Mutating a nanobody against a DUF982 protein

The target is a DUF982 domain-containing protein from Chelativorans.

Target sequence: MKEKRWSEKVSVQGEGDIIFDIVSVRQAAEFLILHWPEAHSGSWKHVHAQTACLDVLEGKRDAEDARRAFLEAAEEAGILSS

Starting nanobody (the binder), numbered sequentially along its chain: QVQLVESGGGLVQAGGSLRLSCVVSGSVSSLNVQGWYRQAPGKQRELVAAIIGADLTGYVDSVKGRFTISKDNAKKTVYLQMNSLKPEDTADYFCNLLQFGPSVERVWGQGTQVTVSS

Modelled complex:
């Protein structure tokens, strides 16, 4: 299984204010699919982040591009943790 | 049909440790979220720790650094290692599985009681 780690962790808040520290494109893809807030599920940025992650896992795109897309989606959803 | 069976609860003094186990019977999809919830008397059930997919773990702030969630896919078992237990950790602890197979399925265990005495 490809891991495709990115440069710096991204901390996001999930259900019950649980904090997840995401360090790879695979982890981000799993979070986007399995644990995304319902209110922002299916938004343009949510779908774009998923696509970016898949492109990276297929070897078509740099991991940092997926990290940026994930950050933008997480910011829109209000789940970034400092 | 999937069933979850928790074990490992009991009475322990503050500062002690317990390890909870949750054995999953039936088919488990690789697309899943496994977690431990707890419910103290008169309170709402709350998520304490979760594993998203393969290895992405998360914890509520009050247990971070003291509790560790892990899983063993070969044994179909999810664990919660609870160290440095406090009286406020007293609750009924429930294992939960959310999985994406032919349909979306959420399964609960029956619970195991943890009592931490001062």
């Amino acid at each position: 299984m490809k891991e495709k780690r990115w440069s710096e962790k991204v901390s996001v808040q999930g259900e019950g204010d649980i904090i997840f520290d995401i360090v790879s494109v695979r982890q981000a893809a799993e979070f986007l699919i399995l644990h995304w807030p319902e209110a922002h599920s299916g938004s343009w940025k949510h779908v774009h982040a998923q696509t970016a992650c898949l492109d990276v896992l297929e070897g078509k795109r740099d991991a940092e591009d997926a990290r940026r897309a994930f950050l933008e989606a997480a910011e829109e959803a209000g789940i970034l943790s400092s | 049909q999937v069933q979850l069976v928790e074990s490992g609860g009991g009475l322990v003094q503050a500062g002690g440790s317990l390890r909870l186990s949750c054995v999953v019977s039936g088919s488990v999809s690789s697309l899943n979220v496994q977690g431990w919830y707890r419910q103290a008397p008169g309170k709402q059930r709350e998520l304490v720790a979760a594993i998203i997919g393969a290895d992405l773990t998360g914890y509520v702030d009050s247990v971070k650094g003291r509790f560790t969630i892990s899983k063993d896919n070969a044994k179909k078992t999810v664990y919660l290692q609870m160290n440095s237990l406090k009286p406020e950790d007293t609750a009924d602890y429930f294992c939960n599985l959310l999985q994406f197979g032919p349909s979306v399925e959420r399964v609960w265990g029956q619970g195991t009681q943890v009592t931490v005495s001062s």

Every structure and effect described here comes from computer modelling of the interface, not from measurement.

The binder's Phe100, in CDR3, packs against the target's Leu34. What happens when F100Y adds a hydroxyl to its ring?

Prediction: The mutation is predicted to stabilize the complex, and this mutant becomes the parent, the design on which further mutations are made. Tyr100 keeps the contact with Leu34. Elsewhere, the binder's Ala50 now packs against the target's Phe20, and its Lys64 forms a salt bridge with the target's Asp21. The hydroxyl has no evident partner, so the gain may reflect a small shift in how the binder sits.

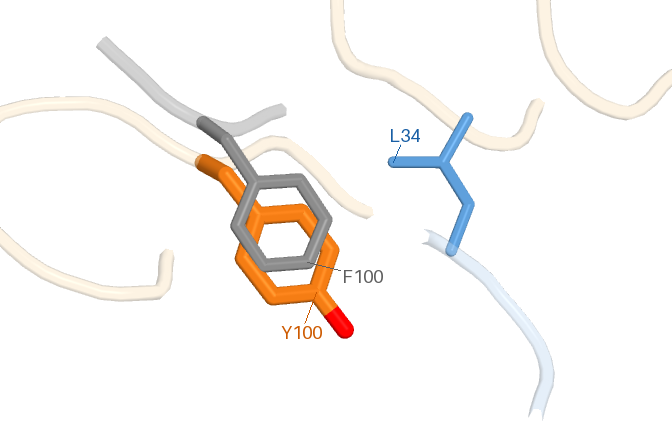
F100Y beside the target's Leu34, with the old side chain in gray, the new one in orange and the target in blue. Here and below, any dashes link polar atoms that lie close in one sampled model; the text counts only contacts that most of the models share.

In CDR2, the binder's Leu56 lies against the target's Phe20, Ile22, Gln27 and Phe31. How does the larger, aromatic side chain of L56W fare there?

Prediction: Affinity is expected to fall sharply, and the parent keeps leucine. The mutant has no reliably modelled binding position, so its contacts cannot be described. A likely explanation is that this mostly hydrophobic pocket fits leucine closely and cannot take a rigid double ring.

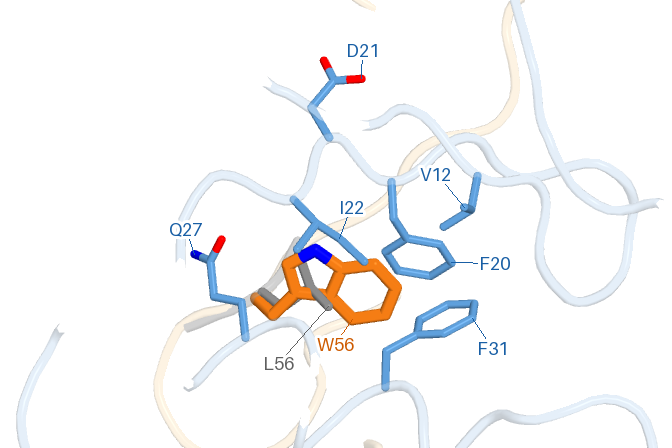
L56W, laid onto the parent's pose, with the target's Val12, Phe20, Asp21, Ile22, Gln27 and Phe31.

The binder's Gln34, in CDR1, makes no consistent contact with the target. Does it matter if Q34M replaces its polar amide with a nonpolar side chain?

Prediction: Q34M is predicted to destabilize the complex and is dropped. Met34 does not engage the target either, so the contacts offer no explanation. Glutamine may help support the binder's own structure.

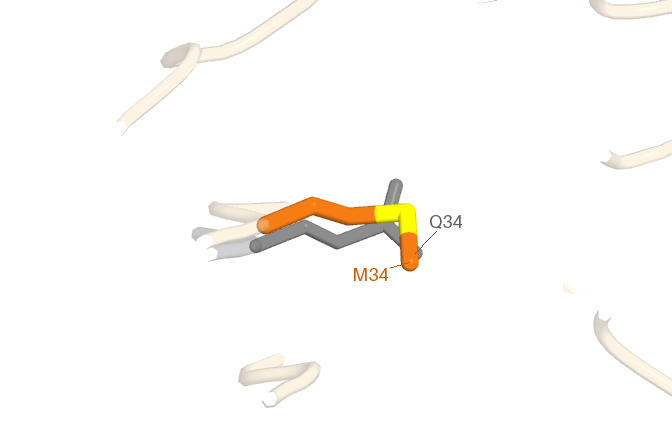
Q34M, with no target residue near enough to be drawn.

The parent's Tyr100 rests on the target's Leu34. What does enlarging the ring with Y100W do?

Prediction: A large loss of affinity is expected, so tyrosine stays. No dependable pose emerges for this mutant. Tryptophan offers more hydrophobic surface, but its bulk or shape probably fits poorly where a single six-membered ring can lie.

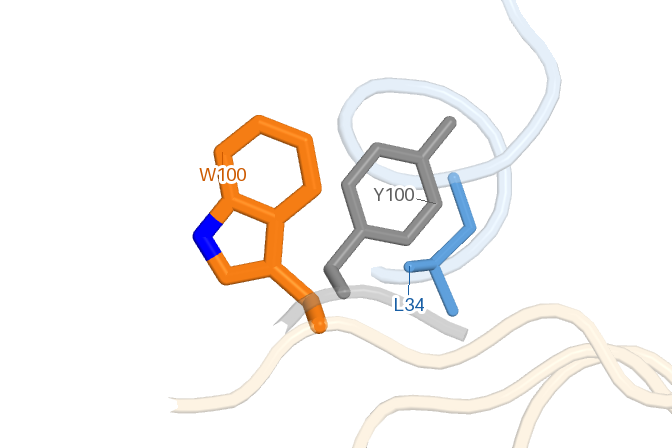
Y100W next to the target's Leu34.

The binder's Gly53, in CDR2, only grazes the target's Glu30 and Leu34. What follows when G53K puts a long, positively charged side chain here?

Prediction: The complex is predicted to be strongly destabilized, and the parent is unchanged. Lys53 packs against both residues but forms no salt bridge with Glu30. Meanwhile, the binder's Tyr37 stops packing against the target's Glu15, and its Asp55 loses a hydrogen bond to the target's Gln27. The added side chain may wedge the loop away from the target's helix.

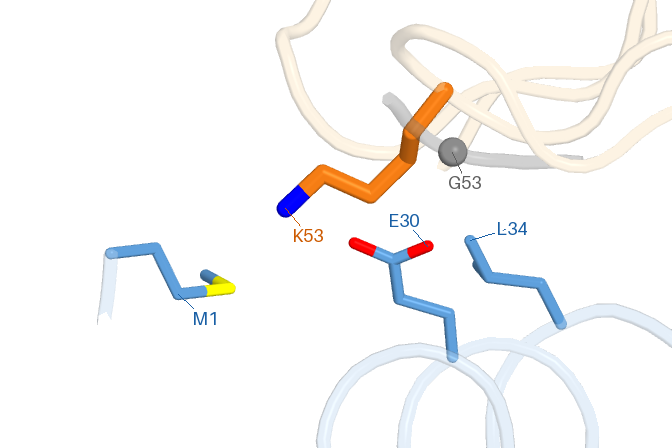
G53K with the target's Met1, Glu30 and Leu34.

The parent's Leu56 contacts the target's Phe20, Ile22, Gln27 and Phe31. How does the smaller hydrophobic residue introduced by L56V compare?

Prediction: L56V is expected to reduce affinity greatly and is set aside. As with tryptophan, the binder cannot be placed on the target with any certainty. Valine is shorter and branches next to the backbone, so it probably leaves the pocket underfilled. Losses with both a larger and a smaller residue suggest that shape matters as much as hydrophobicity.

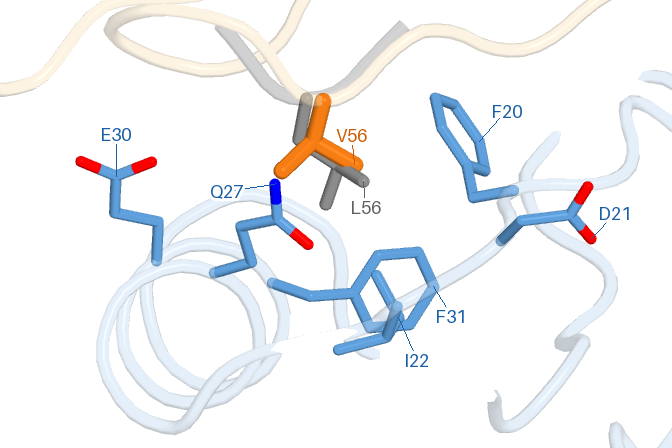
L56V among the target's Phe20, Asp21, Ile22, Gln27, Glu30 and Phe31.

G53H places an imidazole ring, which can donate or accept hydrogen bonds, where the binder's glycine brushes the target's Glu30 and Leu34. What is the effect?

Prediction: This mutation is predicted to destabilize the complex severely, so glycine remains. His53 packs against Glu30, but the binder's Tyr37 and Ala50 lose their packing against the target's Glu15 and Phe20, respectively. As with lysine, one local gain comes with losses elsewhere, which suggests that the binder has to shift to make room.

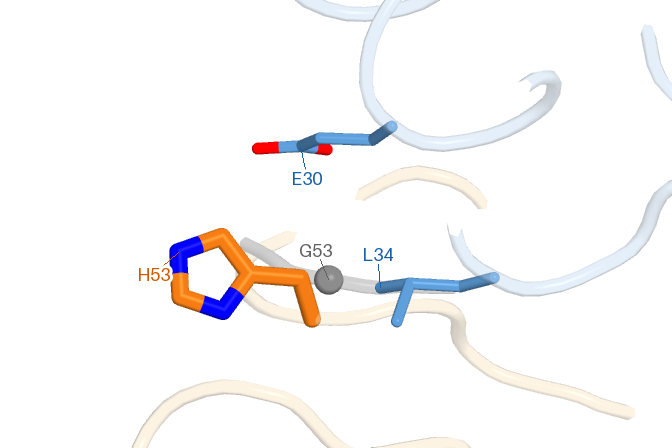
G53H alongside the target's Glu30 and Leu34.

The binder's Gln99, in CDR3, has no lasting contact with the target. What comes of restricting its backbone with Q99P?

Prediction: Q99P is expected to enhance affinity and joins F100Y in the new parent. Pro99 makes no steady contact itself, but the neighboring Tyr100 now reaches the target's Ile33 as well as Leu34. The binder's Arg106 also gains a salt bridge with the target's Glu15, although Tyr37 stops packing against that glutamate. Proline plausibly holds CDR3 in a shape that presents its other side chains better.

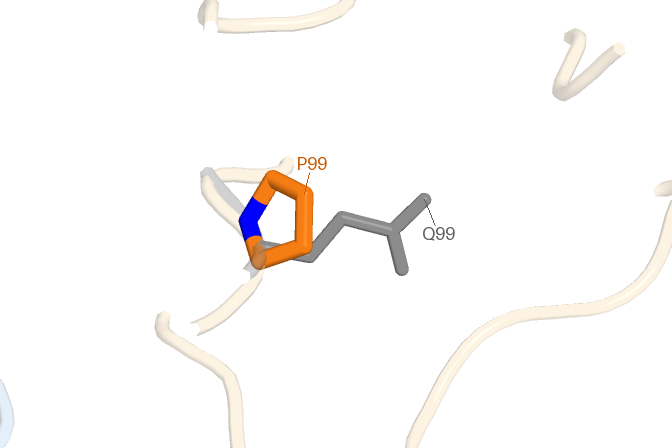
Q99P, with no target residue within drawing range.

The binder's Ala54, in CDR2, makes a backbone hydrogen bond to the target's Glu30. How does the complex respond to the long, basic side chain of A54R?

Prediction: The mutation is predicted to stabilize the complex, and the parent now carries F100Y, Q99P and A54R. Arg54 keeps the backbone hydrogen bond, forms a salt bridge with the target's Glu3 and packs against the target's Arg26. Arginine is long enough to reach partners that alanine cannot. These gains appear to outweigh both the nearby positive charge of Arg26 and the loss of packing between the binder's Ile52 and Glu30.

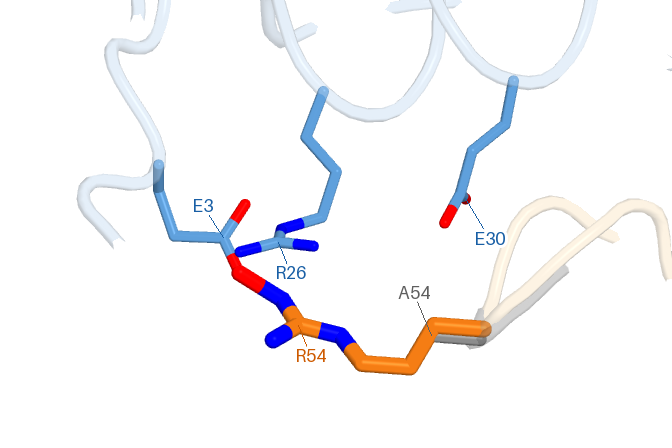
A54R with the target's Glu3, Arg26 and Glu30.

One position earlier, the binder's Gly53 still lightly touches the target's Glu30 and Leu34. What does an arginine do here, in G53R?

Prediction: Affinity is expected to decrease, and the mutation is not kept. Arg53 packs against Glu30 and forms a salt bridge with it. The binder's Ile52 regains Glu30, its Tyr59 makes a backbone hydrogen bond with the target's Ile19, and its Val60 meets the target's Asp17. However, Arg54 loses its backbone bond to Glu30, and Asp55 loses its bond to Gln27. The salt bridge may soften the cost of crowding the loop without repaying it.

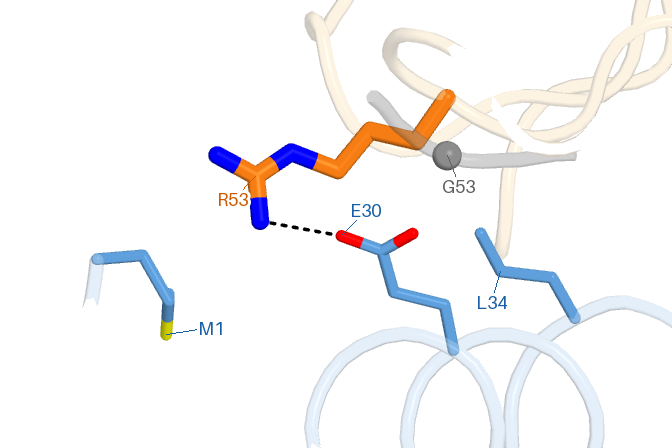
G53R near the target's Met1, Glu30 and Leu34.

In CDR1, the binder's Val33 packs against the target's Leu34. What results when V33D swaps it for a small acidic residue?

Prediction: V33D is predicted to destabilize the complex substantially, so valine is retained. Asp33 only skims the target's His35. The binder's Leu31 and Ile52 also lose Leu34, and its Tyr37 loses a hydrogen bond to the target's Glu15. Tyr59 and Val60 pick up the target's Ile19 and Asp17, while the binder's Lys64 comes near the like-charged Lys9 of the target. A carboxylate is costly to bury, and here it probably breaks up the hydrophobic cluster around Leu34.

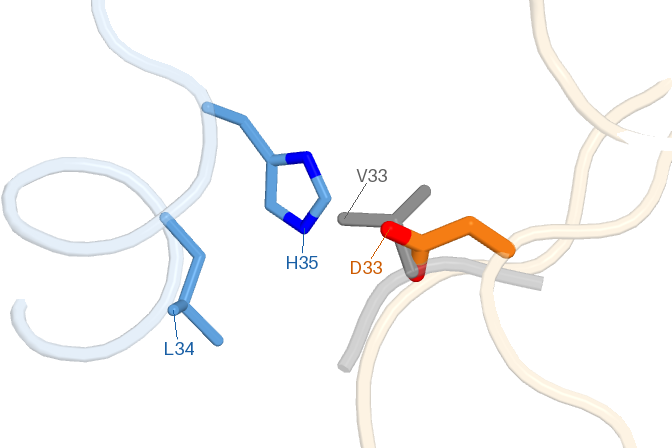
V33D beside the target's Leu34 and His35.

The binder's Val28, also in CDR1, makes no regular contact with the target. What does the extra carbon of V28I bring?

Prediction: Predicted affinity is essentially unchanged, and the parent stays as it is. Ile28 likewise stays clear of the target, though the binder's Leu31 gains a contact with the target's Glu30. A conservative change away from the interface presumably has little to act on.

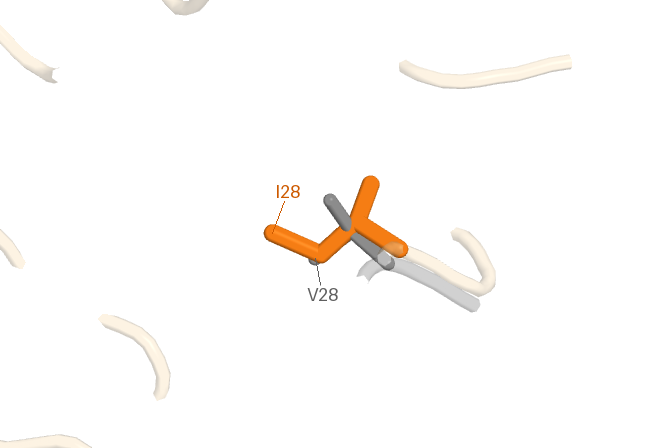
V28I, with no target residue close enough to show.

The binder's Gly58, in CDR2, lies lightly along the target's strand at Ile18, Ile19 and Phe20. How does G58P affect the complex?

Prediction: The complex is predicted to be much less stable, and G58P is discarded. The binder adopts a different pose, with Pro58 against the target's Leu34. Proline adds a ring, removes the backbone NH and limits backbone angles, any of which could prevent a close approach to the strand. The same residue can thus suit one loop position and disrupt another.

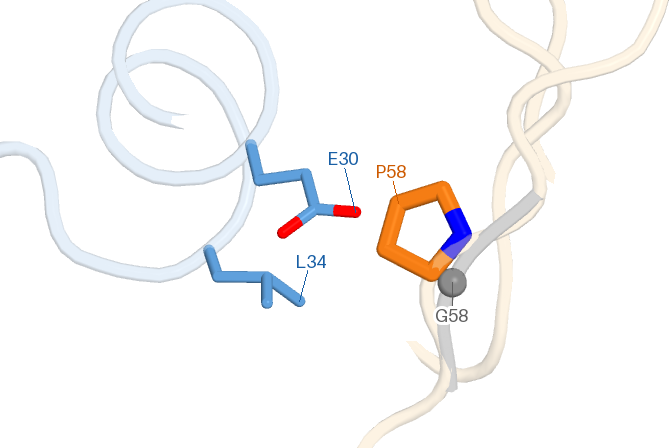
G58P with the target's Glu30 and Leu34, the parent laid onto the mutant's pose.

The binder's Glu105, in CDR3, has no stable partner on the target. What happens when E105R reverses its charge?

Prediction: The mutation is expected to leave affinity about the same and is not carried forward. Arg105 finds no partner either. Although the target's site has several acidic residues, added positive charge seems to bring nothing unless it is placed within their reach.

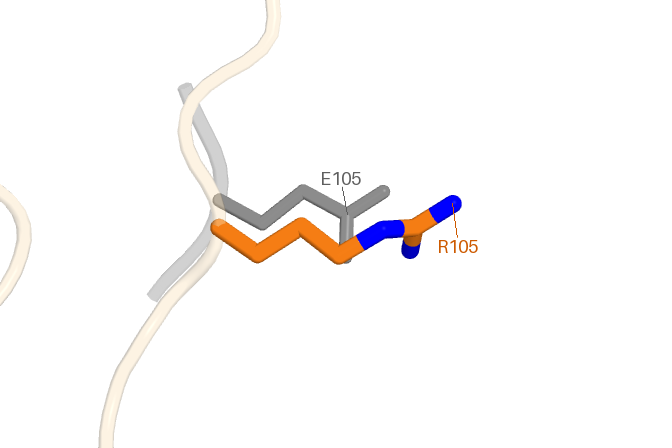
E105R, with no target residue near enough to appear.

G53D puts a short, negatively charged side chain where the binder's Gly53 grazes the target's Glu30 and Leu34. How does this mutant fare?

Prediction: It is expected to reduce affinity steeply, so the parent keeps Gly53. Asp53 presses against Glu30, bringing two negative charges together. The binder's Arg54 loses its backbone bond to Glu30, while Ile52 gains packing there and Tyr59 bonds to the backbone of the target's Ile19. Repulsion probably contributes, but lysine, histidine and arginine also fare poorly. The shared cause is more likely a lack of space or a need for glycine's flexible backbone.

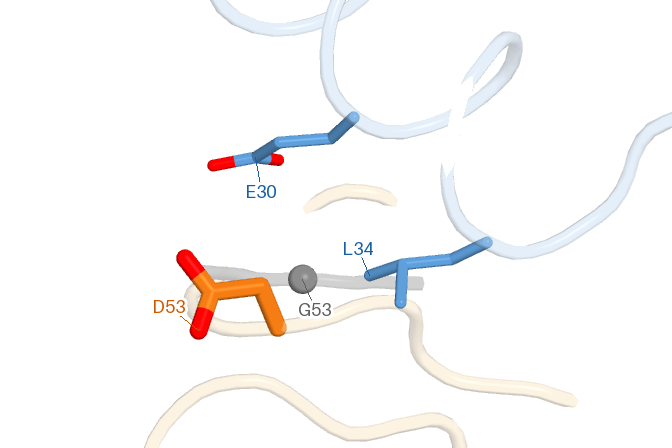
G53D next to the target's Glu30 and Leu34.

The parent's Tyr100 now packs against the target's Ile33 and Leu34. What does Y100F, which restores the original residue, do in this setting?

Prediction: The predicted stability of the complex hardly changes, and tyrosine stays in the parent. Phe100 keeps both contacts, and the binder's Leu31 additionally touches the target's Glu30. With Pro99 and Arg54 present, the ring appears to do the work and the hydroxyl is dispensable. The benefit of a mutation can depend on the rest of the sequence.

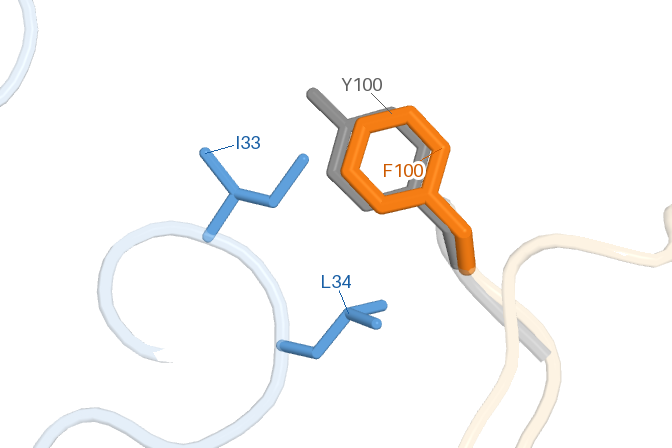
Y100F against the target's Ile33 and Leu34.

The binder's Leu31, in CDR1, sits against the target's Leu34. What is the effect of L31K, which offers a long carbon chain with a charged tip?

Prediction: L31K is predicted to destabilize the complex and is left out. Lys31 still packs against Leu34, the binder's Ile52 gains Glu30, and its Lys64 forms a salt bridge with the target's Asp21. These contacts do not account for the loss. Flexible, charged lysine may simply cover a hydrophobic neighbor less well than leucine does.

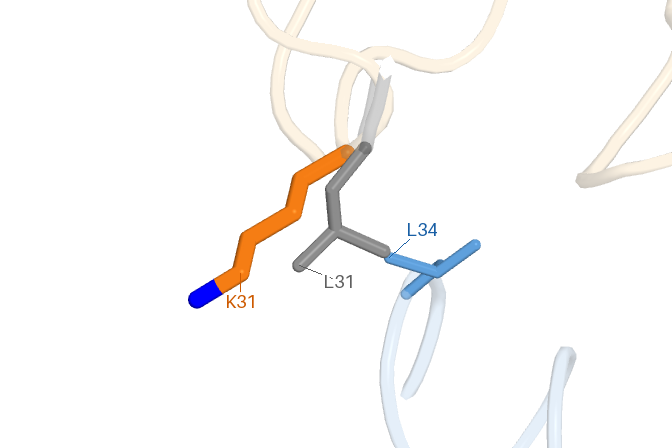
L31K beside the target's Leu34, with the parent laid onto the mutant's pose.

The binder's Thr57, in CDR2, makes only slight contact with the target's Phe20. What changes when T57V replaces its hydroxyl with a methyl group?

Prediction: No appreciable change in affinity is expected, and the parent keeps threonine. Val57 has nearly the same shape and touches Phe20 just as lightly. The side chain is probably too peripheral for its polarity to matter.

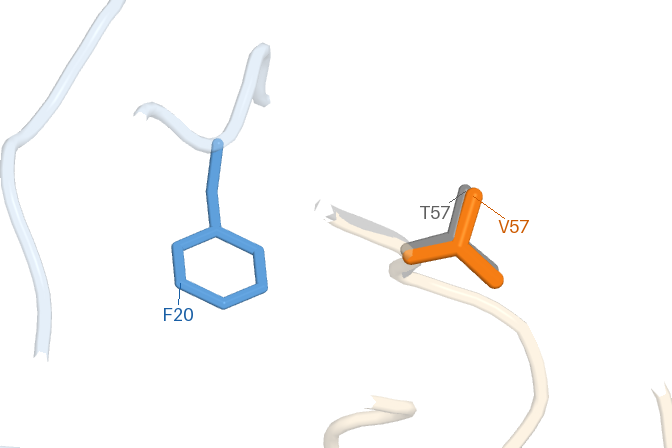
T57V near the target's Phe20.

The best design overall carries A54R, Q99P and F100Y. It is predicted to form a much more stable complex than the starting nanobody, and its interface is modelled with confidence.

Final sequence: QVQLVESGGGLVQAGGSLRLSCVVSGSVSSLNVQGWYRQAPGKQRELVAAIIGRDLTGYVDSVKGRFTISKDNAKKTVYLQMNSLKPEDTADYFCNLLPYGPSVERVWGQGTQVTVSS

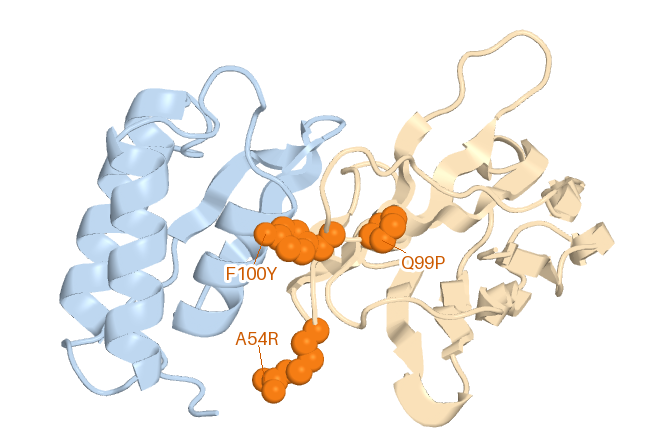
The whole final complex, with the target in pale blue, the binder in pale orange and the side chains that differ from the start as orange spheres.

Against this target, the predictions favor closely fitted hydrophobic side chains at the center of the interface. The binder's Leu56 occupies the pocket formed by the target's Phe20, Ile22, Gln27 and Phe31, and its Ile52 spans the target's Phe20, Phe31, Leu34 and His35. The binder's Leu31 and Val33 also cover Leu34, together with a tyrosine or phenylalanine at position 100, which reaches Ile33 once proline is at 99. The binder's Ala50 and Leu47 add packing against the target's Phe20 and Ile18, respectively.

Around this core, the predictions favor polar groups with specific partners. The binder's Arg54 pairs with the target's Glu3 while its backbone bonds to Glu30, the binder's Asp55 bonds to the target's Gln27, and the binder's Tyr37 and Arg106 engage the target's Glu15.

They also favor keeping glycine at binder positions 53 and 58, where the loop passes close to the target, and glutamine at 34. The changes to avoid are tryptophan at 56 or 100, valine at 56, aspartate at 33 and lysine at 31, while those tried at 28, 57 and 105 make little predicted difference.